Student: What surface does this minibinder cover?

Tutor: A patch of helices and loops, partly hydrophobic and edged with charges, on a uracil DNA glycosylase superfamily protein from Alphaproteobacteria. All structures and outcomes here are computed predictions, plausible but not confirmed by measurement.

Student: The target sequence is: MKNNLKNPILLGEAPKGENGYPFDWNAWSSKRLAEAMGYESKNIYKFFHPKNLLNEVQLTGNDRFDDFDHAKALANFPTLIGSGSRVVCVGTRVTQVVSDFLGLDDKGVETYIPYCKWGKVTADGHVFSRIPHPANRSGRWCHRAGRPAQPEQAINFLVATIRERYPDAFSWRKEITLS

The starting binder, two helices joined by a long loop, is: MSPSARYAIRAYLRIIARVAAGKPVRYRRDDDDDDDRPRPMSPDEQRRTRRDVIALVLEALRRLAQ

Backbone model:
């Protein structure tokens, strides 16, 4: 599968800043994700195809249903993926859109959009996963006690995913574990 | 027509069929409790969301079919 592997789509809710780019390298969530993996935020574009479900800036400080137009996100989604896409759903709202797109119940979500691992390939040849949203509102990246290493599970999943196409990535991490 | 456009058209038709059959636009709680957990949609929100899905999907289909 070496030469046919494409970078996975990193699917977010909406742009953070006024420049409109998904996972803009100045955005807080992009910086937190890159910092957790030990890279600068611009490396997100090297290893992933960042995309957003919505093209407009989310309002901050409101209830998330006020800031996230689920119907518009669902209507946008089918044009965002291509043949053979691997898609990482970033956060619960994105997972919900993809679940509705696939027509899944709760068990189906665990089969096709599992947490921090690749799900079963869909009938249309796509593969999905989900990670917690790196923004502080999720809480799962920073300090949630009582959950097994959620930031580390997501980091390990993303590192392993990057290494599928870029086997020499994170070589400094291997040295640390071998000593 | 490109293969990706054909896929999108079929996907949109499936979405319309589910909504027309009366299936709700589903939501789900995150598997883990946290501060960002989506709340359940009220019946009025569900009705409005279904209506919006149909309208937006039909517009998307129109753009793809031209």
């Amino acid at each position: 599968m070496k030469n046919n592997l494409k970078n996975p789509i990193l699917l977010g809710e909406a742009p953070k800043g006024e420049n409109g780019y998904p996972f803009d390298w100045n955005a807080w969530s992009s910086k937190r994700l890159a910092e957790a993996m030990g890279y600068e935020s611009k490396n997100i574009y090297k290893f992933f195809h960042p995309k957003n479900l919505l093209n407009e800036v989310q309002l901050t400080g409101n209830d998330r249903f006020d800031d996230f137009d689920h119907a518009k996100a669902l209507a946008n989604f089918p044009t965002l993926i291509g043949s053979g896409s691997r898609v990482v759903c970033v956060g619960t709202r994105v997972t919900q859109v993809v679940s509705d797109f696939l027509g899944l119940d709760d068990k189906g979500v665990e089969t096709y959009i599992p947490y921090c691992k690749w799900g079963k390939v869909t009938a249309d040849g796509h593969v999905f996963s989900r990670i917690p949203h790196p923004a502080n509102r999720s809480g799962r990246w920073c300090h949630r006690a009582g959950r097994p290493a959620q930031p580390e599970q997501a980091i390990n999943f993303l590192v392993a995913t990057i290494r599928e196409r870029y086997p020499d990535a994170f070589s400094w991490r291997k040295e640390i574990t071998l000593s | 027509m490109s293969p990706s456009a054909r896929y999108a058209i079929r996907a949109y038709l499936r979405i319309i069929a589910r909504v027309a059959a009366g299936k709700p636009v589903r939501y789900r709680r995150d598997d883990d409790d946290d501060d960002d957990r989506p709340r359940p949609m009220s019946p009025d929100e569900q009705r409005r969301t279904r209506r919006d899905v149909i309208a937006l999907v039909l517009e998307a289909l129109r753009r793809l079919a031209q």

What does A8->S do? The binder's A8, in the first helix, rests against the target's P78.

Tutor: It is predicted to be very harmful, and the model cannot place the binder reliably. A hydroxyl probably suits this nonpolar contact poorly.

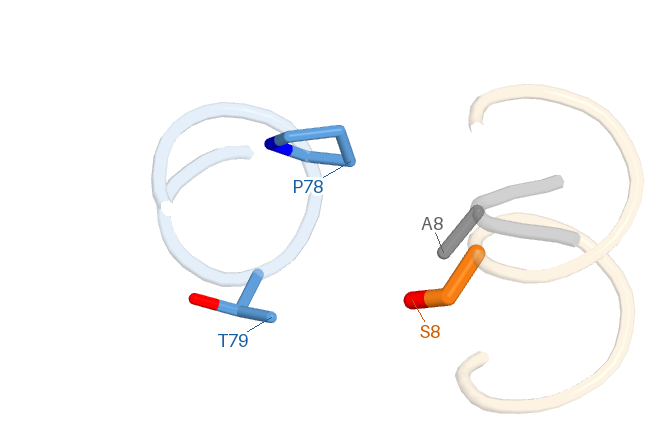
A8->S near target P78 and T79, with the old side chain gray, the new one orange and target residues blue. In every panel, a dashed line is a polar contact in that particular model; some don't hold up in repeat predictions, and the text doesn't count them.

Student: And A11->V + Y12->G? A11 touches target P78 and F101; Y12 lies against A75, P78 and T79 and hydrogen-bonds to A75's backbone.

Tutor: Predicted affinity decreases sharply, with no dependable pose. Valine may crowd the interface, while glycine removes a ring and may loosen the helix; either could be responsible.

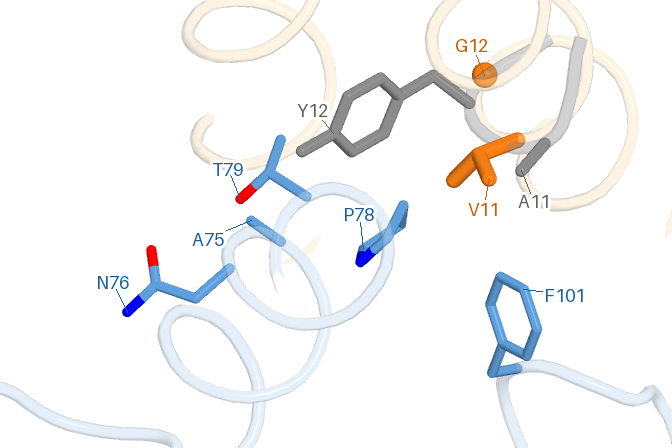
A11->V + Y12->G laid onto the earlier pose, near target A75, P78 and F101.

Student: What about D30->S + L56->R? Loop residue D30 touches target T92; L56, in the second helix, meets A71 and K72.

Tutor: The pair is predicted to be harmless but no improvement, so the start remains the reference. R56 keeps those contacts and adds a salt bridge to target D69. S30 loses its contact and the pose shifts, perhaps cancelling that gain.

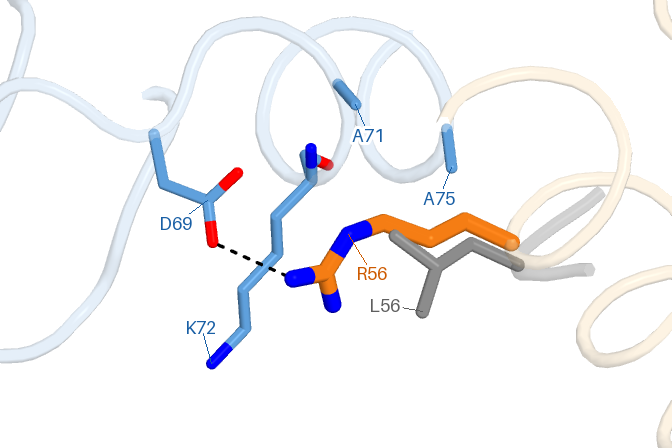
L56->R near target D69, A71 and K72.

Student: V53->I? That valine, in the second helix, sits against target A71 and L74.

Tutor: This design is predicted to bind more tightly and becomes the reference. Isoleucine has the same partners, and its extra carbon probably fills the hydrophobic space better, although the pose shifts and binder Y7 and R26 lose some contacts.

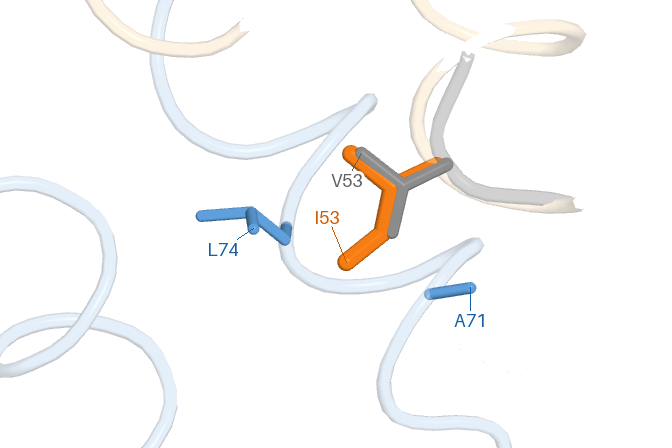
V53->I beside target A71 and L74.

Student: P38->D? This loop proline grazes target R93 and Q96.

Tutor: It is expected to hurt. D38 forms a salt bridge with R93, but binder A8 and Y12 lose contact with target P78 and T79, respectively. The charge pair may not repay the lost packing and proline's rigidity.

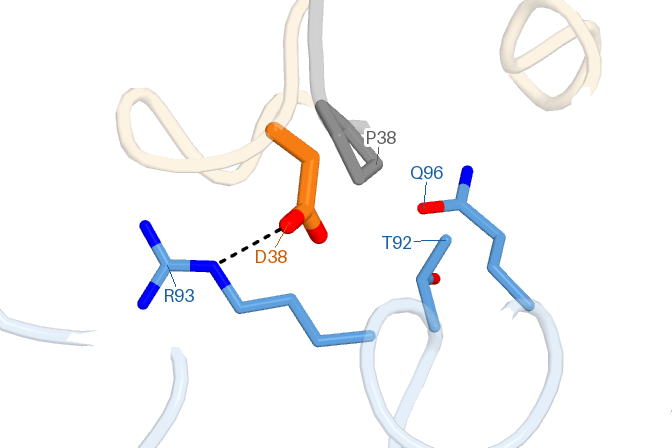
P38->D near target R93 and Q96.

Student: How about R14->H + R18->F + R26->L + L56->H? In the first helix, R14 pairs with target D124, while R18 bonds to F101's backbone and touches G103. Loop residue R26 bonds through its backbone to target D100, and L56 meets A71 and K72.

Tutor: By the model, this is far less likely to bind. In a shifted pose, H14 bonds to target F101's backbone, F18 meets D100 and G103, L26's backbone bonds to Q96, and H56 adds A75. Losing the arginines, including the D124 salt bridge, may outweigh these contacts.

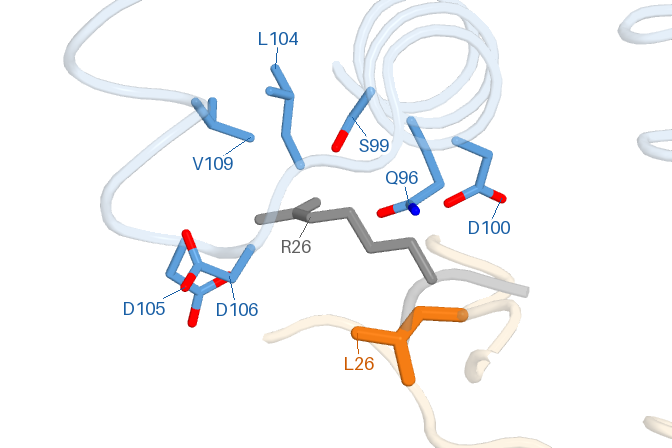
R26->L near target Q96, D100 and D106.

Student: And I15->Q + R18->I + R26->H + D33->N? I15 touches target L74 and F101, R18 and R26 hold those same bonds, and D33 brushes R140.

Tutor: Binding is predicted to be much weaker, with no trustworthy placement. A polar glutamine in a hydrophobic spot and the loss of R18's hydrogen bond are plausible causes, neither isolated.

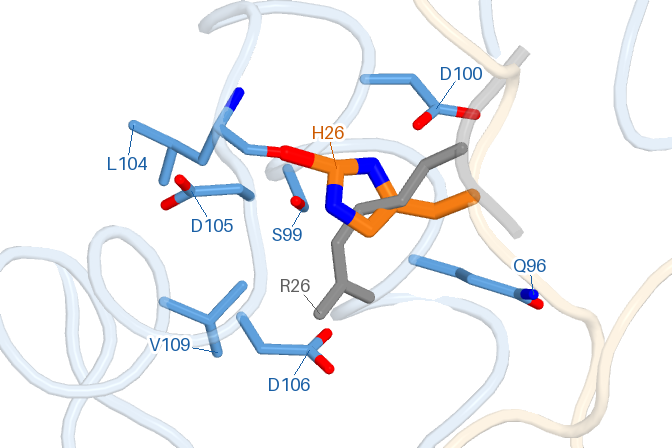
R26->H near target D100, D105 and D106.

Student: Y7->K + R28->L + D33->M + L56->M? Y7 nestles against target I81, D124 and H126, hydrogen-bonding to the histidine. R28 now has no stable partner, D33 brushes target R140, and L56 meets A71 and K72.

Tutor: These mutations are expected to hurt badly, and the pose becomes uncertain. Removing the well-seated tyrosine ring is a likely contributor, though the others may matter.

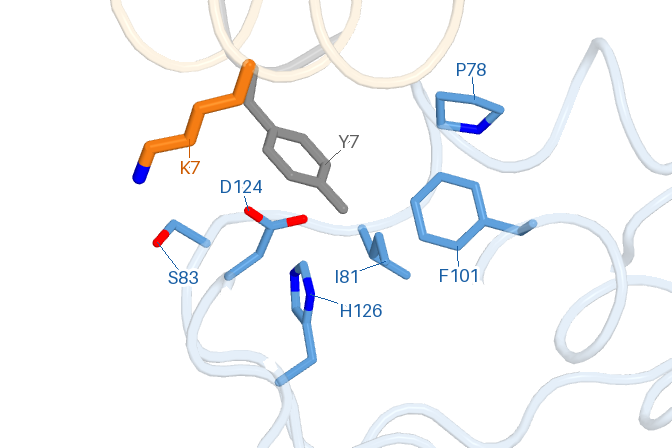
Y7->K laid onto the earlier pose, near target I81, D124 and H126.

Student: What of S4->R + R28->M, in the first helix and loop? Neither old residue holds the target steadily.

Tutor: Predicted affinity increases, making this the reference. The pose shifts, yet R4 finds no lasting partner and M28 only skims target Q96 and D106. The contacts don't explain the gain.

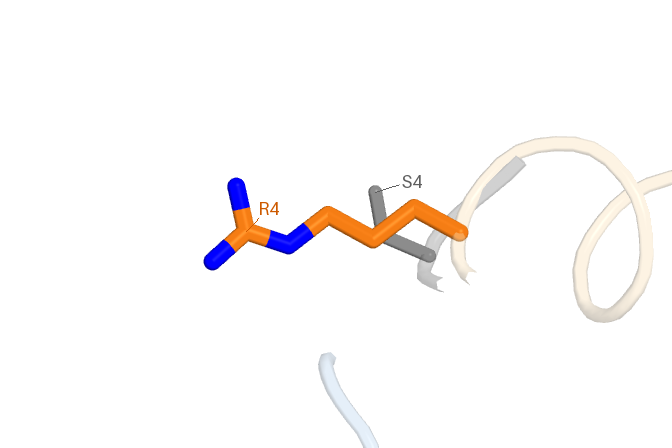
S4->R, with no target residue close enough to draw.

Student: V25->R? This loop valine lightly touches target D100.

Tutor: That is predicted to be harmful. Arginine forms no salt bridge with D100, and binder R26 loses its Q96 contact and its backbone bond to D100. The longer side chain may unsettle the loop.

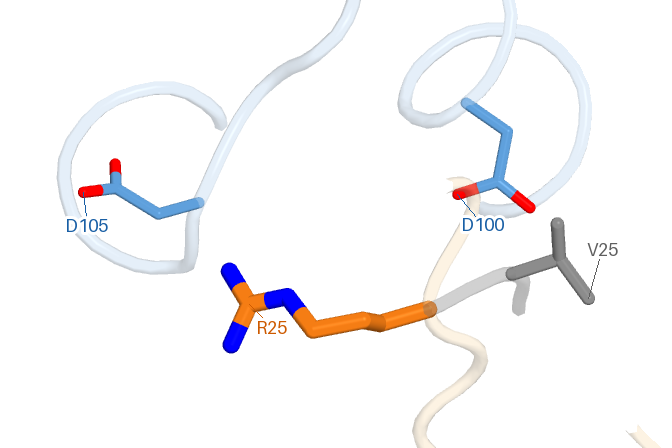
V25->R near target D100 and D105.

Student: Y12->W + Y27->L + M41->L + L56->E? Y12 holds target A75 and P78, Y27 skims Q96, D100, L104 and D106, M41 lacks a steady partner, and L56 meets A71 and K72.

Tutor: Together they are predicted to be helpful, and this becomes the reference. W12 keeps the bond to target A75's backbone and covers P78 and T79. L41 reaches target F65, as does binder E45, while L27 stays marginal. E56 retains leucine's contacts despite the like charge of target D69. Binder R4 now bonds to T79's backbone, and R26 pairs with D66. Broader packing may explain the gain, but no single mutation earns the credit.

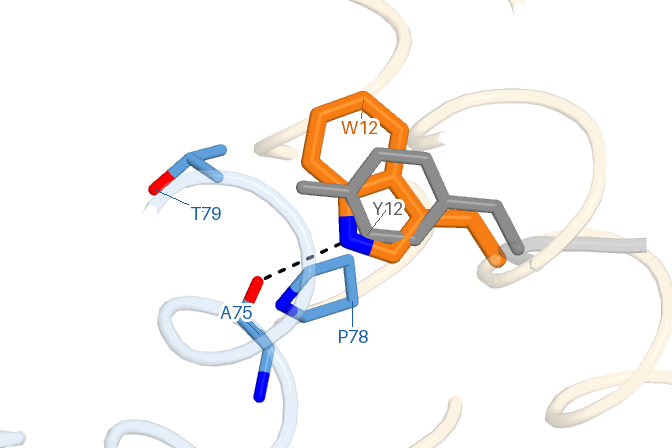
Y12->W beside target A75, P78 and T79.

Student: V57->M, where the second helix touches target A75?

Tutor: Predicted affinity is about unchanged, and the reference stays. M57 also reaches target L74, but contacts elsewhere both appear and vanish, apparently balancing out.

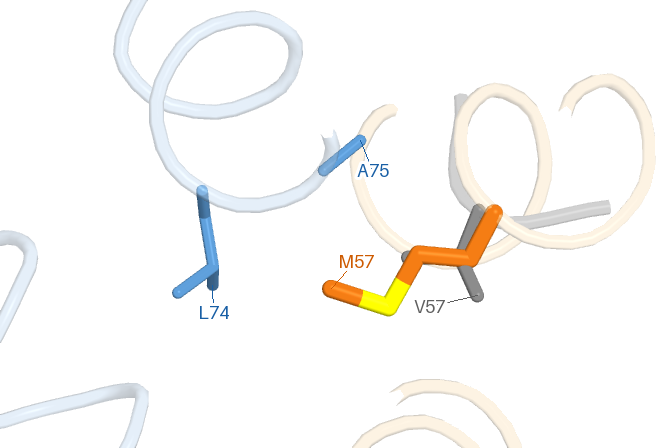
V57->M beside target L74 and A75.

Student: R26->E + M28->R? R26 pairs with target D66, touches H70 and bonds to D100. M28 lies against target T95, Q96 and V109, with a backbone bond to Q96.

Tutor: This design is predicted to bind far more weakly. E26 sits near target D106, R28 only grazes Q96, and the shifted binder loses its F65 contacts. Charge repulsion and lost packing probably contribute.

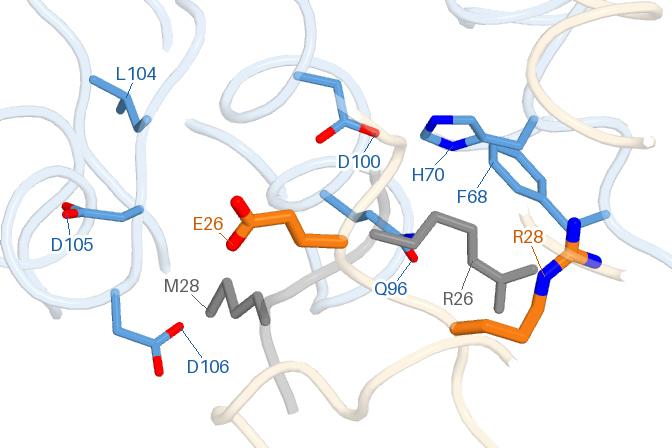
R26->E + M28->R near target H70, Q96, D100 and D106.

Student: I15->D + R26->Y + M28->Q + D30->Q? I15 touches target L74, R26 and M28 have the partners just described, and D30 hydrogen-bonds to T92.

Tutor: It is much less likely to bind, by the model, which finds no convincing pose. Placing a charge against L74 is probably costly, as is giving up the D66 salt bridge.

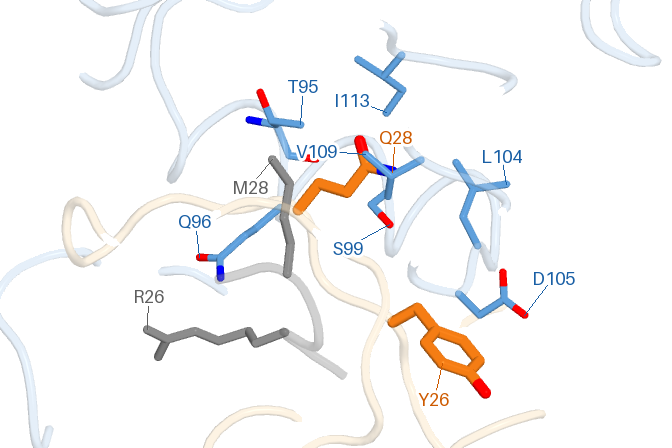
R26->Y + M28->Q laid onto the earlier pose, near target T95, Q96 and V109.

Student: Y7->P + D32->Q + D34->E + E45->D? Y7 contacts target I81, F101, D124 and H126. D32 skims target R140 and R144, D34 pairs with R144 and R147, and E45 touches F65.

Tutor: A large decrease in affinity is predicted. The pose moves; P7, E34 and D45 have no stable partners, and Q32 merely brushes target R137. Proline removes the aromatic ring and may distort the helix, though the lost salt bridges could matter too.

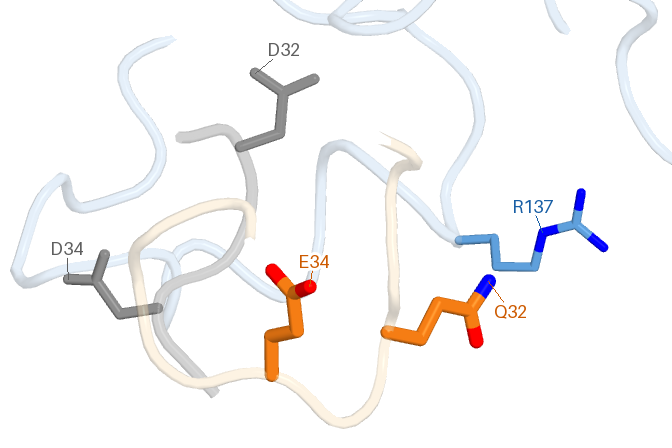
D32->Q + D34->E near target R137, with the old binder laid onto the new pose.

Student: I15->V + M28->L + D32->N + V57->S? On the target, I15 meets L74, M28 covers T95, Q96 and V109, D32 skims R140 and R144, and V57 touches A75.

Tutor: These are expected neither to help nor to hurt, so the reference stands. V15 keeps L74, while L28, N32 and S57 make only glancing contacts. Binder L27 gains a backbone bond to target Q96 and I53 reaches H70, perhaps compensating.

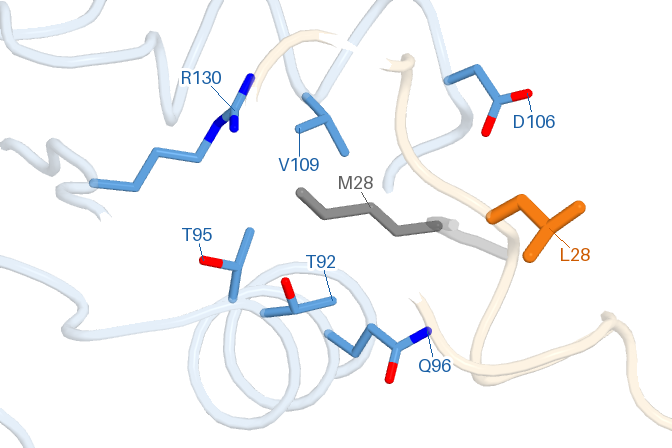
M28->L near target T95, Q96, D106 and V109.

Student: Which design is best overall?

Tutor: The one carrying S4->R + Y12->W + Y27->L + R28->M + M41->L + V53->I + L56->E. It has a confidently modelled interface and is predicted to bind far more tightly than the start: MSPRARYAIRAWLRIIARVAAGKPVRLMRDDDDDDDRPRPLSPDEQRRTRRDIIAEVLEALRRLAQ

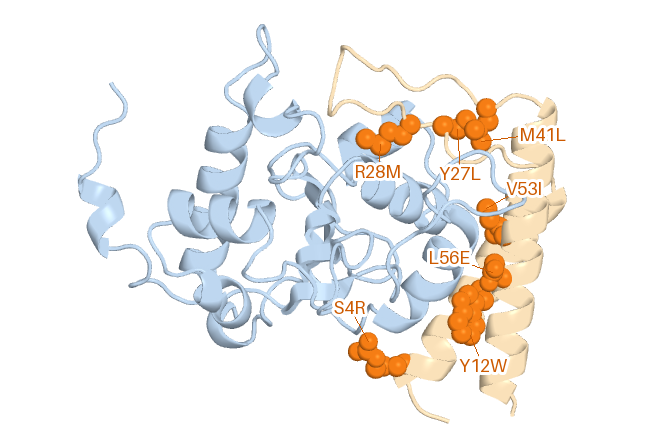
The final complex, with the target pale blue, the binder pale orange and side chains that differ from the start as orange spheres.

Student: What does this target want from a binder?

Tutor: The predictions favor a nonpolar face on the first helix: aromatic Y7 by target I81 and H126, small A8 and A11 and aromatic W12 around P78, and isoleucine or valine at 15 against L74. On the second helix they favor I53 against target A71 and L74, the only gain traced to one mutation, while positions 56 and 57 look tolerant.

Around that core, they favor binder R14, R18 and R26 facing target acids and backbone carbonyls, L41 against F65, M28 near V109, and the aspartates at 33 to 35 facing target R140, R144 and R147. Much of this rests on combined mutations. The predictions argue against polar residues at binder positions 8 and 15, glycine or proline on the first helix's binding face, an acid at 26, and new loop charges that cost existing contacts.